Antibody substitutions on the surface of KaiB

The antibody Fv examined here covers a helix of the bacterial circadian clock protein KaiB, the strand beside it and the turn joining them. This surface mixes hydrophobic side chains with charged and polar ones.

KaiB sequence: MSTIKLRLYIAGRTATAEKAIRNLHRIASELEQRGEELDIEVNDVLERPQLAEDERILAAPLLIKKLPPPVRRIVGDLSEQEKILIGIDLVTDKGSGDEEA

Starting antibody: VH: QVQLVQSGAEVKKPGASVKVSCKASGYNFDFGAIHWVRQAPGQGLEWMGYIIPLFGETKYAQNFQDRVTMTRDTSISTAYMELSRLRSDDTAVYYCARSNSSVRLFGRVYWGQGTTVTVSS VL: DIVMSQSPSSLSASVGDRVTITCKSSQSLYNSKAKKNYLAWYQQKPGKSPKLLIYWASRLESGVPDRFSGSGSGTDFTLTISSLQPEDFATYYCQQQLSGHTFGQGTKLEIK

Modelled complex:
């Protein structure tokens, strides 16, 4: 039983940022339907510039899975849900490959 | 700090409408849902529905479906609940609430301070 | 809409007592894909916002004392307080979270 800790970093309310937030909602809904416990934050580095330095954010939108280990980082608008879930280690290639997820 | 600050108390007559606001701070307003829950004096909690601010998508409890409208203004991080055709039994404290999940209220849940609405003739 | 019924409506007890409160839903709250029961328990004191105690029927919220526990599955659920403390006198609500977020009518726990 571990909480999945996700942090999405955006730089202002651009069309790409809104798409990333929209896709994060879809990812979150899927994980919740699978019985996962989530801790999700969306942070705007224009409002909190120190976050860009602290998290070494070089591009936005940026999704960071902080928990469970290992930490994973994905840049972009999160448009391909199954690739994102695999890229943050929340769906294994064996499971995804078998099911064409 | 996540904070939900609601508008002040309202006194209304039967047949009128009331619109309660809920201003969010300390997180990005677009993500997640804002729920509305009311409580009549001496009575239990009653879930009214939610809105997802980014999409404007709503889900209403059946008892309120034809009288409630939930909206938001993302530019000022504020959600609204409007209840129409007020009756005296709509007298209650109205709360907004959210959590750090997409739509469900589990995990760390944050509540507004409540807004008292009194409906009297 | 899923209807939630709590029992008893009120209860008198003394500090140190073991208390149980039950909650019944009009349909199963178990989701087999998630392997979770979507049932929460809240505590509310007069003039205060509700406080989440338990979600997924048995998962204790962070910071809630372990004298609180939840059990049950499907349509029948129980909140147990193993040894009442003075701060536990409050009203308790169950809430289904499967389809909407409807509450039970509440159980008022009072000092004997």
């Amino acid at each position: 039983m571990s909480t999945i800790k996700l942090r999405l970093y955006i730089a202002g309310r651009t069309a790409t940022a809104e798409k990333a937030i929209r896709n994060l909602h879809r990812i979150a809904s899927e994980l919740e339907q699978r019985g996962e416990e989530l801790d999700i934050e969306v942070n705007d580095v224009l409002e909190r510039p120190q976050l860009a330095e602290d998290e070494r954010i070089l591009a936005a939108p940026l999704l960071i899975k902080k928990l469970p280990p290992p930490v994973r980082r994905i840049v972009g608008d999160l448009s391909e849900q199954e690739k994102i879930l695999i890229g943050i280690d929340l769906v294994t290639d064996k499971g995804s490959g078998d099911e064409e997820a | 700090q996540v904070q939900l600050v609601q508008s002040g108390a309202e006194v209304k007559k039967p047949g009128a409408s009331v619109k309660v606001s809920c201003k969010a701070s300390g997180y990005n307003f677009d993500f997640g849902a804002i729920h509305w829950v009311r409580q009549a004096p001496g009575q239990g909690l009653e879930w009214m529905g939610y809105i997802i601010p980014l999409f404007g998508e709503t889900k209403y409890a059946q008892n309120f479906q034809d009288r409630v409208t939930m909206t938001r203004d993302t530019s000022i991080s504020t959600a609204y609940m409007e209840l129409s055709r007020l009756r005296s039994d709509d007298t209650a404290v109205y709360y907004c609430a959210r959590s750090n999940s997409s739509v469900r209220l589990f995990g760390r849940v944050y509540w507004g301070q409540g807004t008292t609405v009194t409906v009297s003739s | 809409d899923i209807v939630m019924s709590q029992s008893p409506s009120s209860l008198s007890a003394s500090v140190g007592d073991r208390v149980t409160i039950t909650c019944k839903s009009s349909q199963s709250l178990y989701n087999s894909k998630a392997k979770k029961n979507y049932l929460a328990w809240y505590q509310q004191k007069p003039g205060k916002s509700p406080k989440l105690l338990i979600y997924w029927a048995s998962r204790l919220e962070s910071g809630v004392p372990d004298r609180f526990s939840g059990s049950g599955s499907g349509t029948d659920f129980t909140l147990t307080i193993s040894s009442l403390q003075p701060e536990d006198f409050a009203t308790y609500y169950c809430q289904q979270q499967l389809s909407g977020h409807t509450f039970g009518q509440g159980t008022k726990l009072e000092i004997k």

Heavy-chain residues carry the prefix H:, light-chain residues L:, and KaiB residues no prefix. Numbering runs sequentially along each chain, without an antibody numbering scheme. All structures and binding outcomes here come from computation, not measurement. Each design is made from the current lead and compared with it, beginning with the starting antibody.

What does H:F31→L + L:L98→S do, in CDR-H1 and CDR-L3? The design scores level with the start, which stays the current lead. H:F31 spans helix residues I21, L24 and H25 and strand residues I40 and V42. The smaller leucine gives up L24 and I40, while hydrogen bonds to E32 and Q33 appear elsewhere and may compensate. Neither side chain at L:98 makes lasting contact with KaiB.

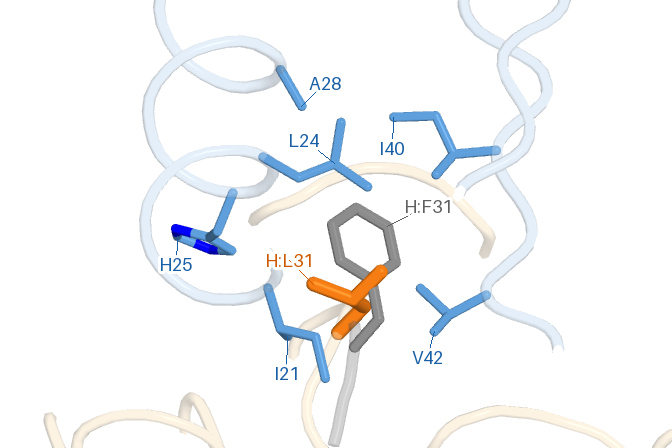
H:F31→L is shown near I21, L24, H25, I40 and V42, with the old side chain gray, the new one orange and KaiB residues blue. The close-ups each come from a single predicted structure, whose polar contacts are dashed; the description keeps to bonds found in a majority of the models.

How does L:K33→R + L:S99→N fare, in CDR-L1 and CDR-L3? It scores about the same as the current lead and is set aside. Where the lysine only grazes KaiB, arginine forms a salt bridge with E30 and a hydrogen bond to Q33. It also brings positive charge close to R34, which may offset those gains. L:99 stays out of steady contact.

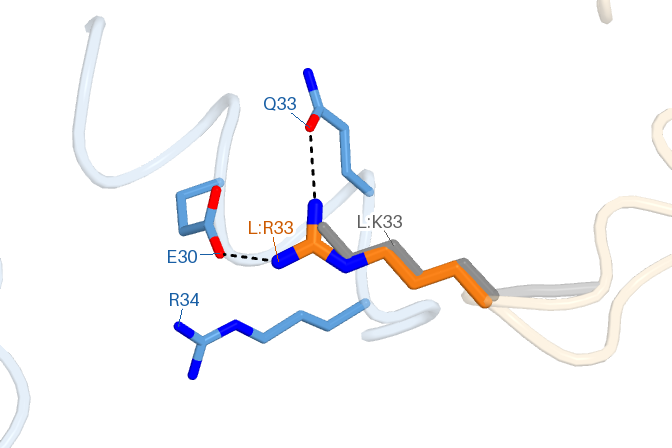
L:K33→R is shown beside KaiB E30, Q33 and R34.

What follows from L:A34→Y + L:K36→H, both in CDR-L1? This pair scores below the current lead. The alanine hardly reaches KaiB, whereas tyrosine hydrogen-bonds to E30 and lies against Q33 and R34. Histidine rests on Q33 instead of the lysine's partner, G35. Meanwhile H:D30 loses I21 and H:L54 loses E18, so the new rings may be accommodated at the heavy chain's expense.

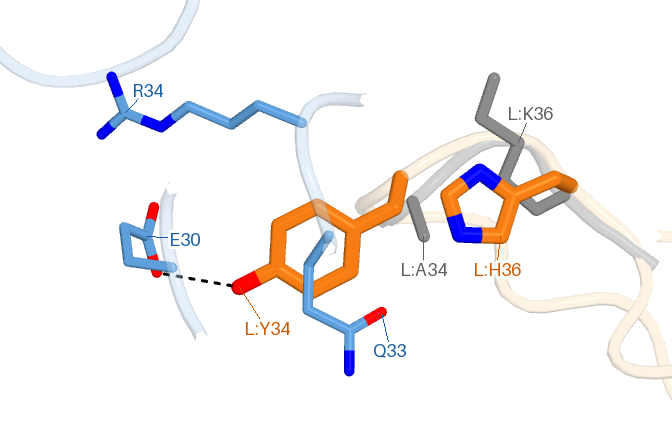
L:A34→Y + L:K36→H is shown near KaiB E30, Q33 and R34, with the old binder overlaid on the new pose.

Where does H:F31→L + H:G32→H, within CDR-H1, land? It scores on a par with the current lead and is not kept. Leucine retains the phenylalanine's partners except I40. The new histidine covers I40, in place of the glycine's backbone hydrogen bond to H25, so the two side chains may share the ring's former job.

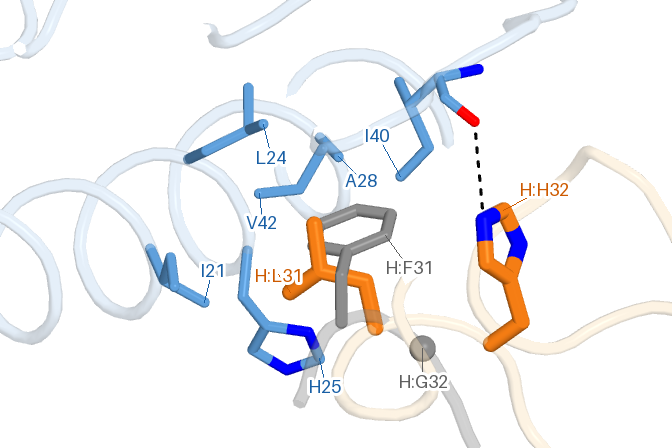
H:F31→L + H:G32→H is shown among KaiB I21, L24, H25, I40 and V42.

What about H:D30→E + H:F31→L, in the same loop? The design scores far below the current lead. The longer acid preserves the salt bridge with R13 but leaves I21, and leucine holds only V42. The backbone hydrogen bonds from H:G32 to H25 and H:N100 to I40 also disappear. The heavy chain seems less well seated, though neither substitution can be blamed separately.

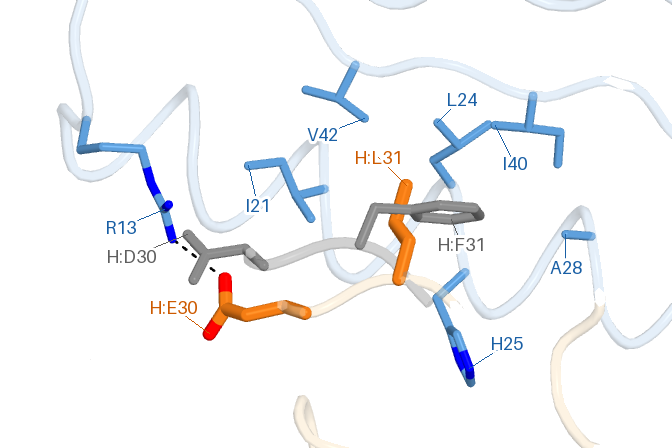
H:D30→E + H:F31→L is shown with KaiB R13, I21, L24, H25, I40 and V42.

How does H:S102→P + L:K33→R, in CDR-H3 and CDR-L1, compare? It scores above the current lead and takes its place. Serine's hydrogen bonds to E32 give way to a proline ring lying against H25, A28, S29 and E32, while H:S101 takes up hydrogen bonding to E32. H:N100 loses its backbone pairing with I40, and arginine again engages E30 and Q33. A compact, rigid ring plausibly suits the helix around the small A28 and S29, but the gain belongs to the pair.

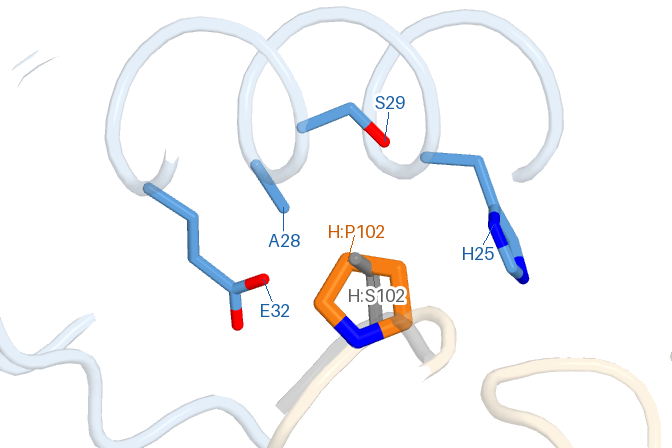
H:S102→P is shown against KaiB H25, A28, S29 and E32.

What happens with H:D30→L alone? This design scores above the current lead and is carried forward. Aspartate's salt bridge with R13 is exchanged for leucine packing against R13 and I21, and H:L54 gains contact with H25. An exposed salt bridge often contributes little because water competes for both charges. Covering I21 and the arginine's hydrocarbon stem is probably worth more here.

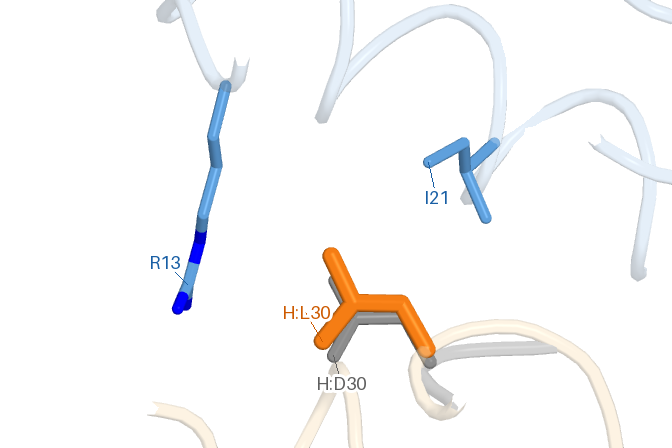
H:D30→L is shown next to KaiB R13 and I21.

How does the new lead respond to H:F31→L + L:A34→S? The result scores far below it. Serine keeps the alanine's backbone hydrogen bond with Q33, but leucine loses I21, L24 and V42. Nearby, H:L30 leaves R13, H:G32 releases H25 and H:L54 leaves E18. These losses cluster on the heavy chain, although this pair alone cannot establish the cause.

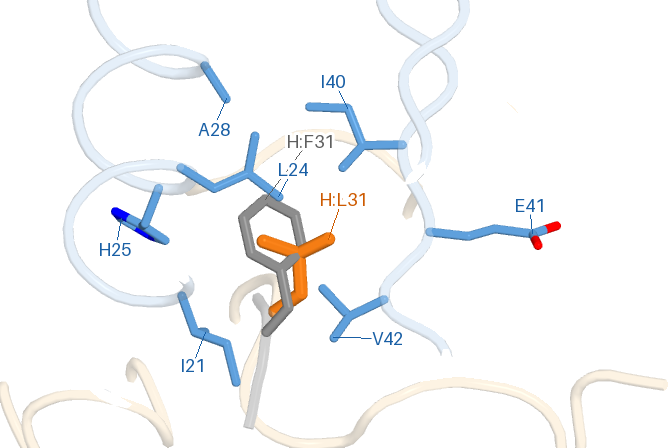
H:F31→L is shown among KaiB I21, L24, H25, I40, E41 and V42.

And H:F31→L + L:Y55→H, which involves the light-chain framework? It scores far below the current lead. Leucine keeps I40 and V42 on the strand but no longer reaches the helix. L:Y55 both packs against E37 and hydrogen-bonds to it, whereas the shorter histidine merely brushes it. Either loss could contribute.

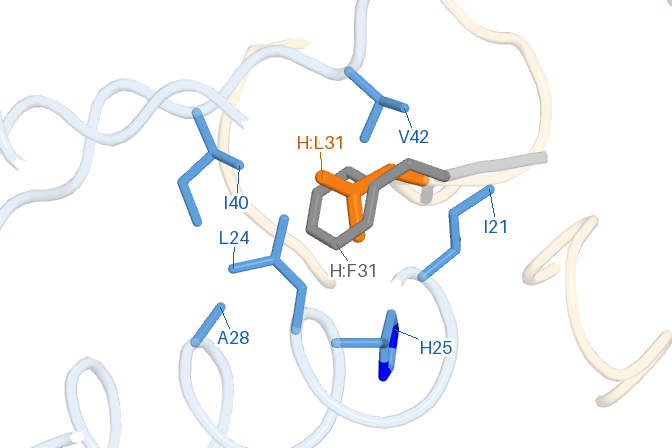
H:F31→L is shown with KaiB I21, L24, H25, A28, I40 and V42.

What comes of H:G32→K + H:L54→H, in CDR-H1 and CDR-H2? Together they score far below the current lead. Lysine bonds to the backbone of I40, and the glycine's bond to H25 passes to H:F31. Histidine keeps E18 and I21 but trades R22 and H25 for R13. H:L30 also loses I21, and CDR-H3 loses contacts with I40 and S29. Added bulk and polarity beside the hydrophobic patch may disturb the fit.

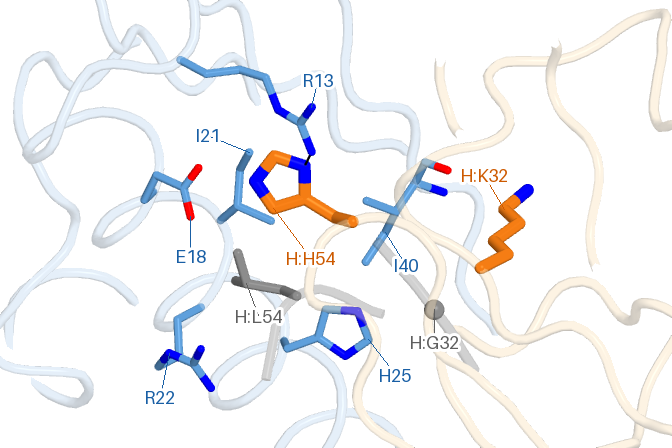
H:G32→K + H:L54→H is shown near KaiB R13, E18, I21, R22, H25 and I40.

Where does H:N28→W + H:R104→Q, in CDR-H1 and CDR-H3, stand? It scores far below the current lead. Asparagine rests on V42, which the much larger tryptophan scarcely meets, and both residues at H:104 only skim E32. Although H:P102 gains contact with H25, H:L30 loses R13, H:F31 loses I21 and H:G32 loses its hydrogen bond. CDR-H1 may be displaced, but the two substitutions' effects are not separated.

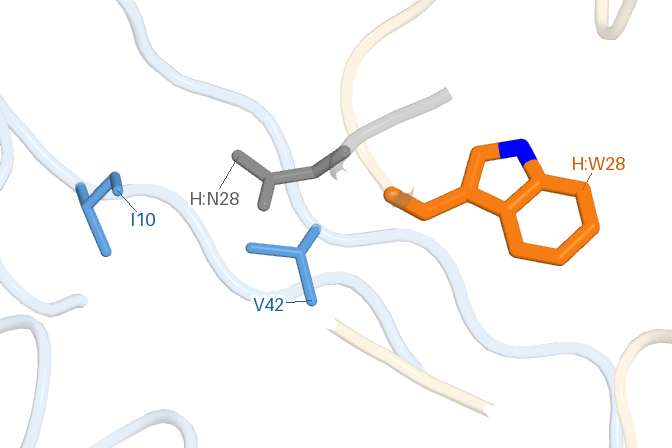
H:N28→W is shown beside KaiB I10 and V42.

What is the effect of H:N28→L + L:R33→Y? The design scores far below the current lead. Leucine adds I21 to the contact with V42. Tyrosine hydrogen-bonds to E30 and R34 and packs against Q33 and R34, but cannot keep the arginine's salt bridge with E30. That loss may matter, as may H:L54 leaving H25, yet the contacts do not readily explain so large a drop.

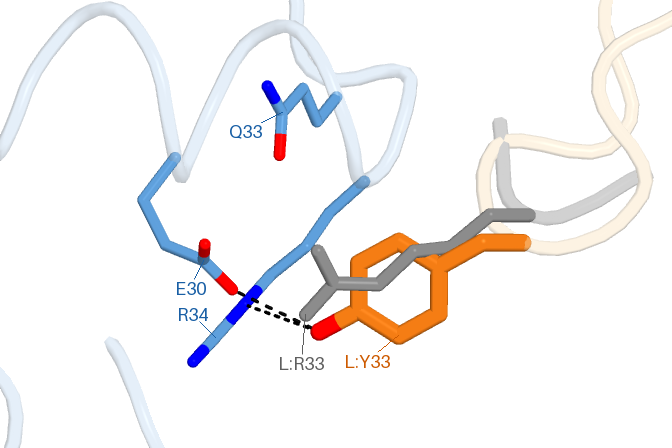
L:R33→Y is shown with KaiB E30, Q33 and R34.

How does H:N28→F + H:L54→V perform? It scores level with the current lead, which stays in place. Phenylalanine extends the contact from V42 to I10, R13 and I21. The shorter valine gives up E18, while its neighbor H:F55 reaches R26. H:G32 loses its bond to H25 and L:W56 leaves E36, so gains and losses may cancel.

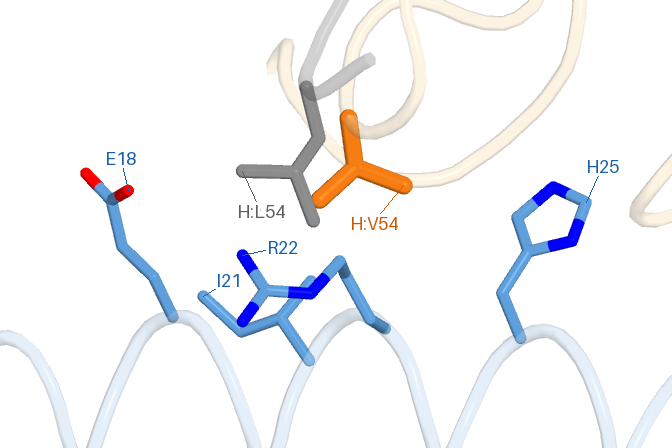
H:L54→V is shown near KaiB E18, I21, R22 and H25.

What does H:F31→L do by itself? It scores far below the current lead. Leucine loses I21 and L24, and the contacts of H:L30 with R13, H:G32 with H25 and H:L54 with E18 go too. This substitution is therefore enough to account for the drops seen alongside L:A34→S and L:Y55→H. The broad ring probably helps seat the neighboring residues, although the level results with leucine in the starting antibody show that the need depends on context.

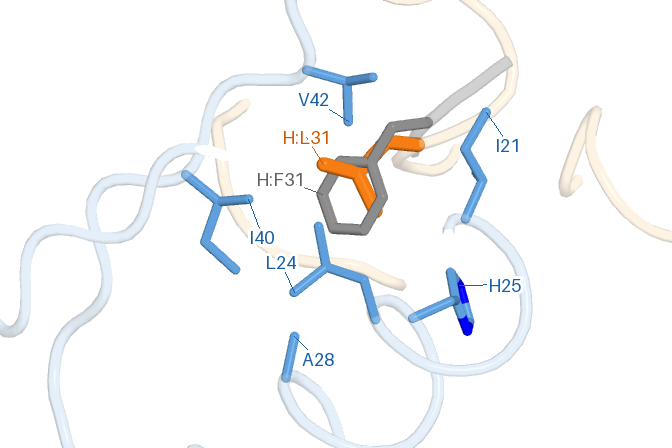
H:F31→L is shown amid KaiB I21, L24, H25, A28, I40 and V42.

What results from H:F31→Y + H:L54→V? The pair scores above the current lead and replaces it. Tyrosine still spans helix and strand, exchanging I21 for A28. Valine keeps I21 and R22 while leaving E18 and H25. H:F55 gains R26 and H:P102 packs and hydrogen-bonds with H25, though H:L30 loses R13, H:G32 loses H25 and L:W56 loses E36. The loops may fit the helix better overall, but neither substitution has been tested alone.

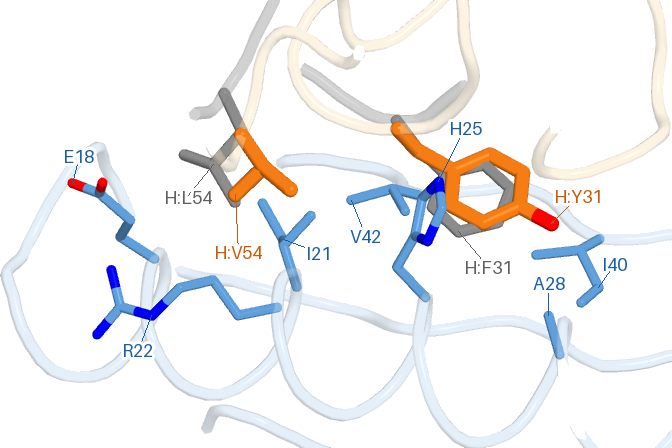
H:F31→Y + H:L54→V is shown with KaiB E18, I21, R22, H25, A28, I40 and V42.

How does H:Y31→F + L:R59→K, in CDR-H1 and CDR-L2, turn out? It scores about the same as the current lead and is not adopted. Phenylalanine touches the same residues as tyrosine, and lysine preserves the arginine's salt bridge with E37. This suggests that the ring matters more than its hydroxyl, and that either positive side chain serves at L:59.

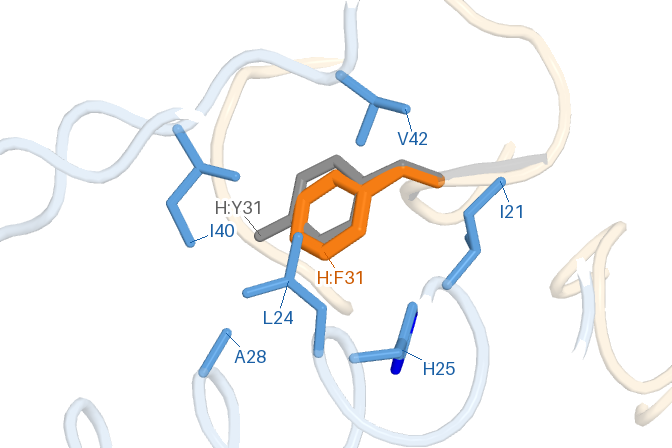
H:Y31→F is shown among KaiB I21, L24, H25, A28, I40 and V42.

The best design overall carries H:D30→L + H:F31→Y + H:L54→V + H:S102→P + L:K33→R. It scores far above the start, and its interface is predicted with confidence.

Its sequence: VH: QVQLVQSGAEVKKPGASVKVSCKASGYNFLYGAIHWVRQAPGQGLEWMGYIIPVFGETKYAQNFQDRVTMTRDTSISTAYMELSRLRSDDTAVYYCARSNSPVRLFGRVYWGQGTTVTVSS VL: DIVMSQSPSSLSASVGDRVTITCKSSQSLYNSRAKKNYLAWYQQKPGKSPKLLIYWASRLESGVPDRFSGSGSGTDFTLTISSLQPEDFATYYCQQQLSGHTFGQGTKLEIK

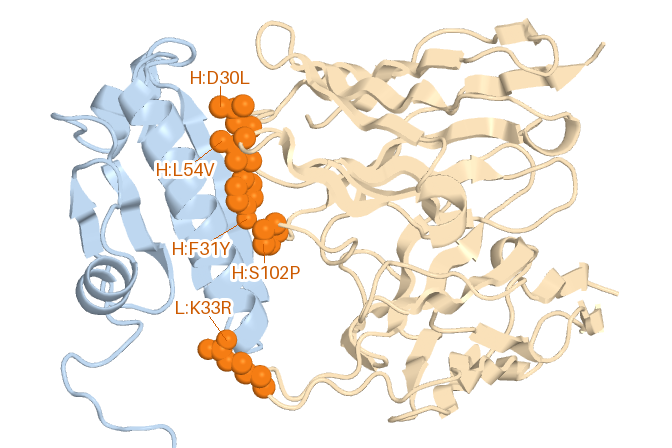
The whole final complex is shown with KaiB pale blue, the antibody pale orange and the side chains that differ from the start as orange spheres.

Against this face of KaiB, the predictions favor a hydrophobic center with polar contacts along one side. At the center is an aromatic ring at H:31, phenylalanine or tyrosine, bridging L24, H25 and A28 on the helix and I40 and V42 on the strand. Beside it, leucine at H:30 covers I21 and is preferred to aspartate, even at the cost of a salt bridge. Valine at H:54 and proline at H:102 fit along the helix, each favored as part of a pair, with H:F55 lying against R22, H25 and R26.

Toward the turn, the best modelled interface meets KaiB's acids with positive side chains: L:R33 at E30, H:R104 at E32 and arginine or lysine at L:59 facing E37, where L:Y55 adds a hydrogen bond. The predictions argue against leucine at H:31 once the surrounding substitutions are in place. With less certainty, because they come in pairs, they also disfavor lysine at H:32 with histidine at H:54, rings at L:34 and L:36, and a larger hydrophobic H:28 combined with removal of H:R104 or L:R33. A side chain's new contacts are best weighed against what its neighbors lose.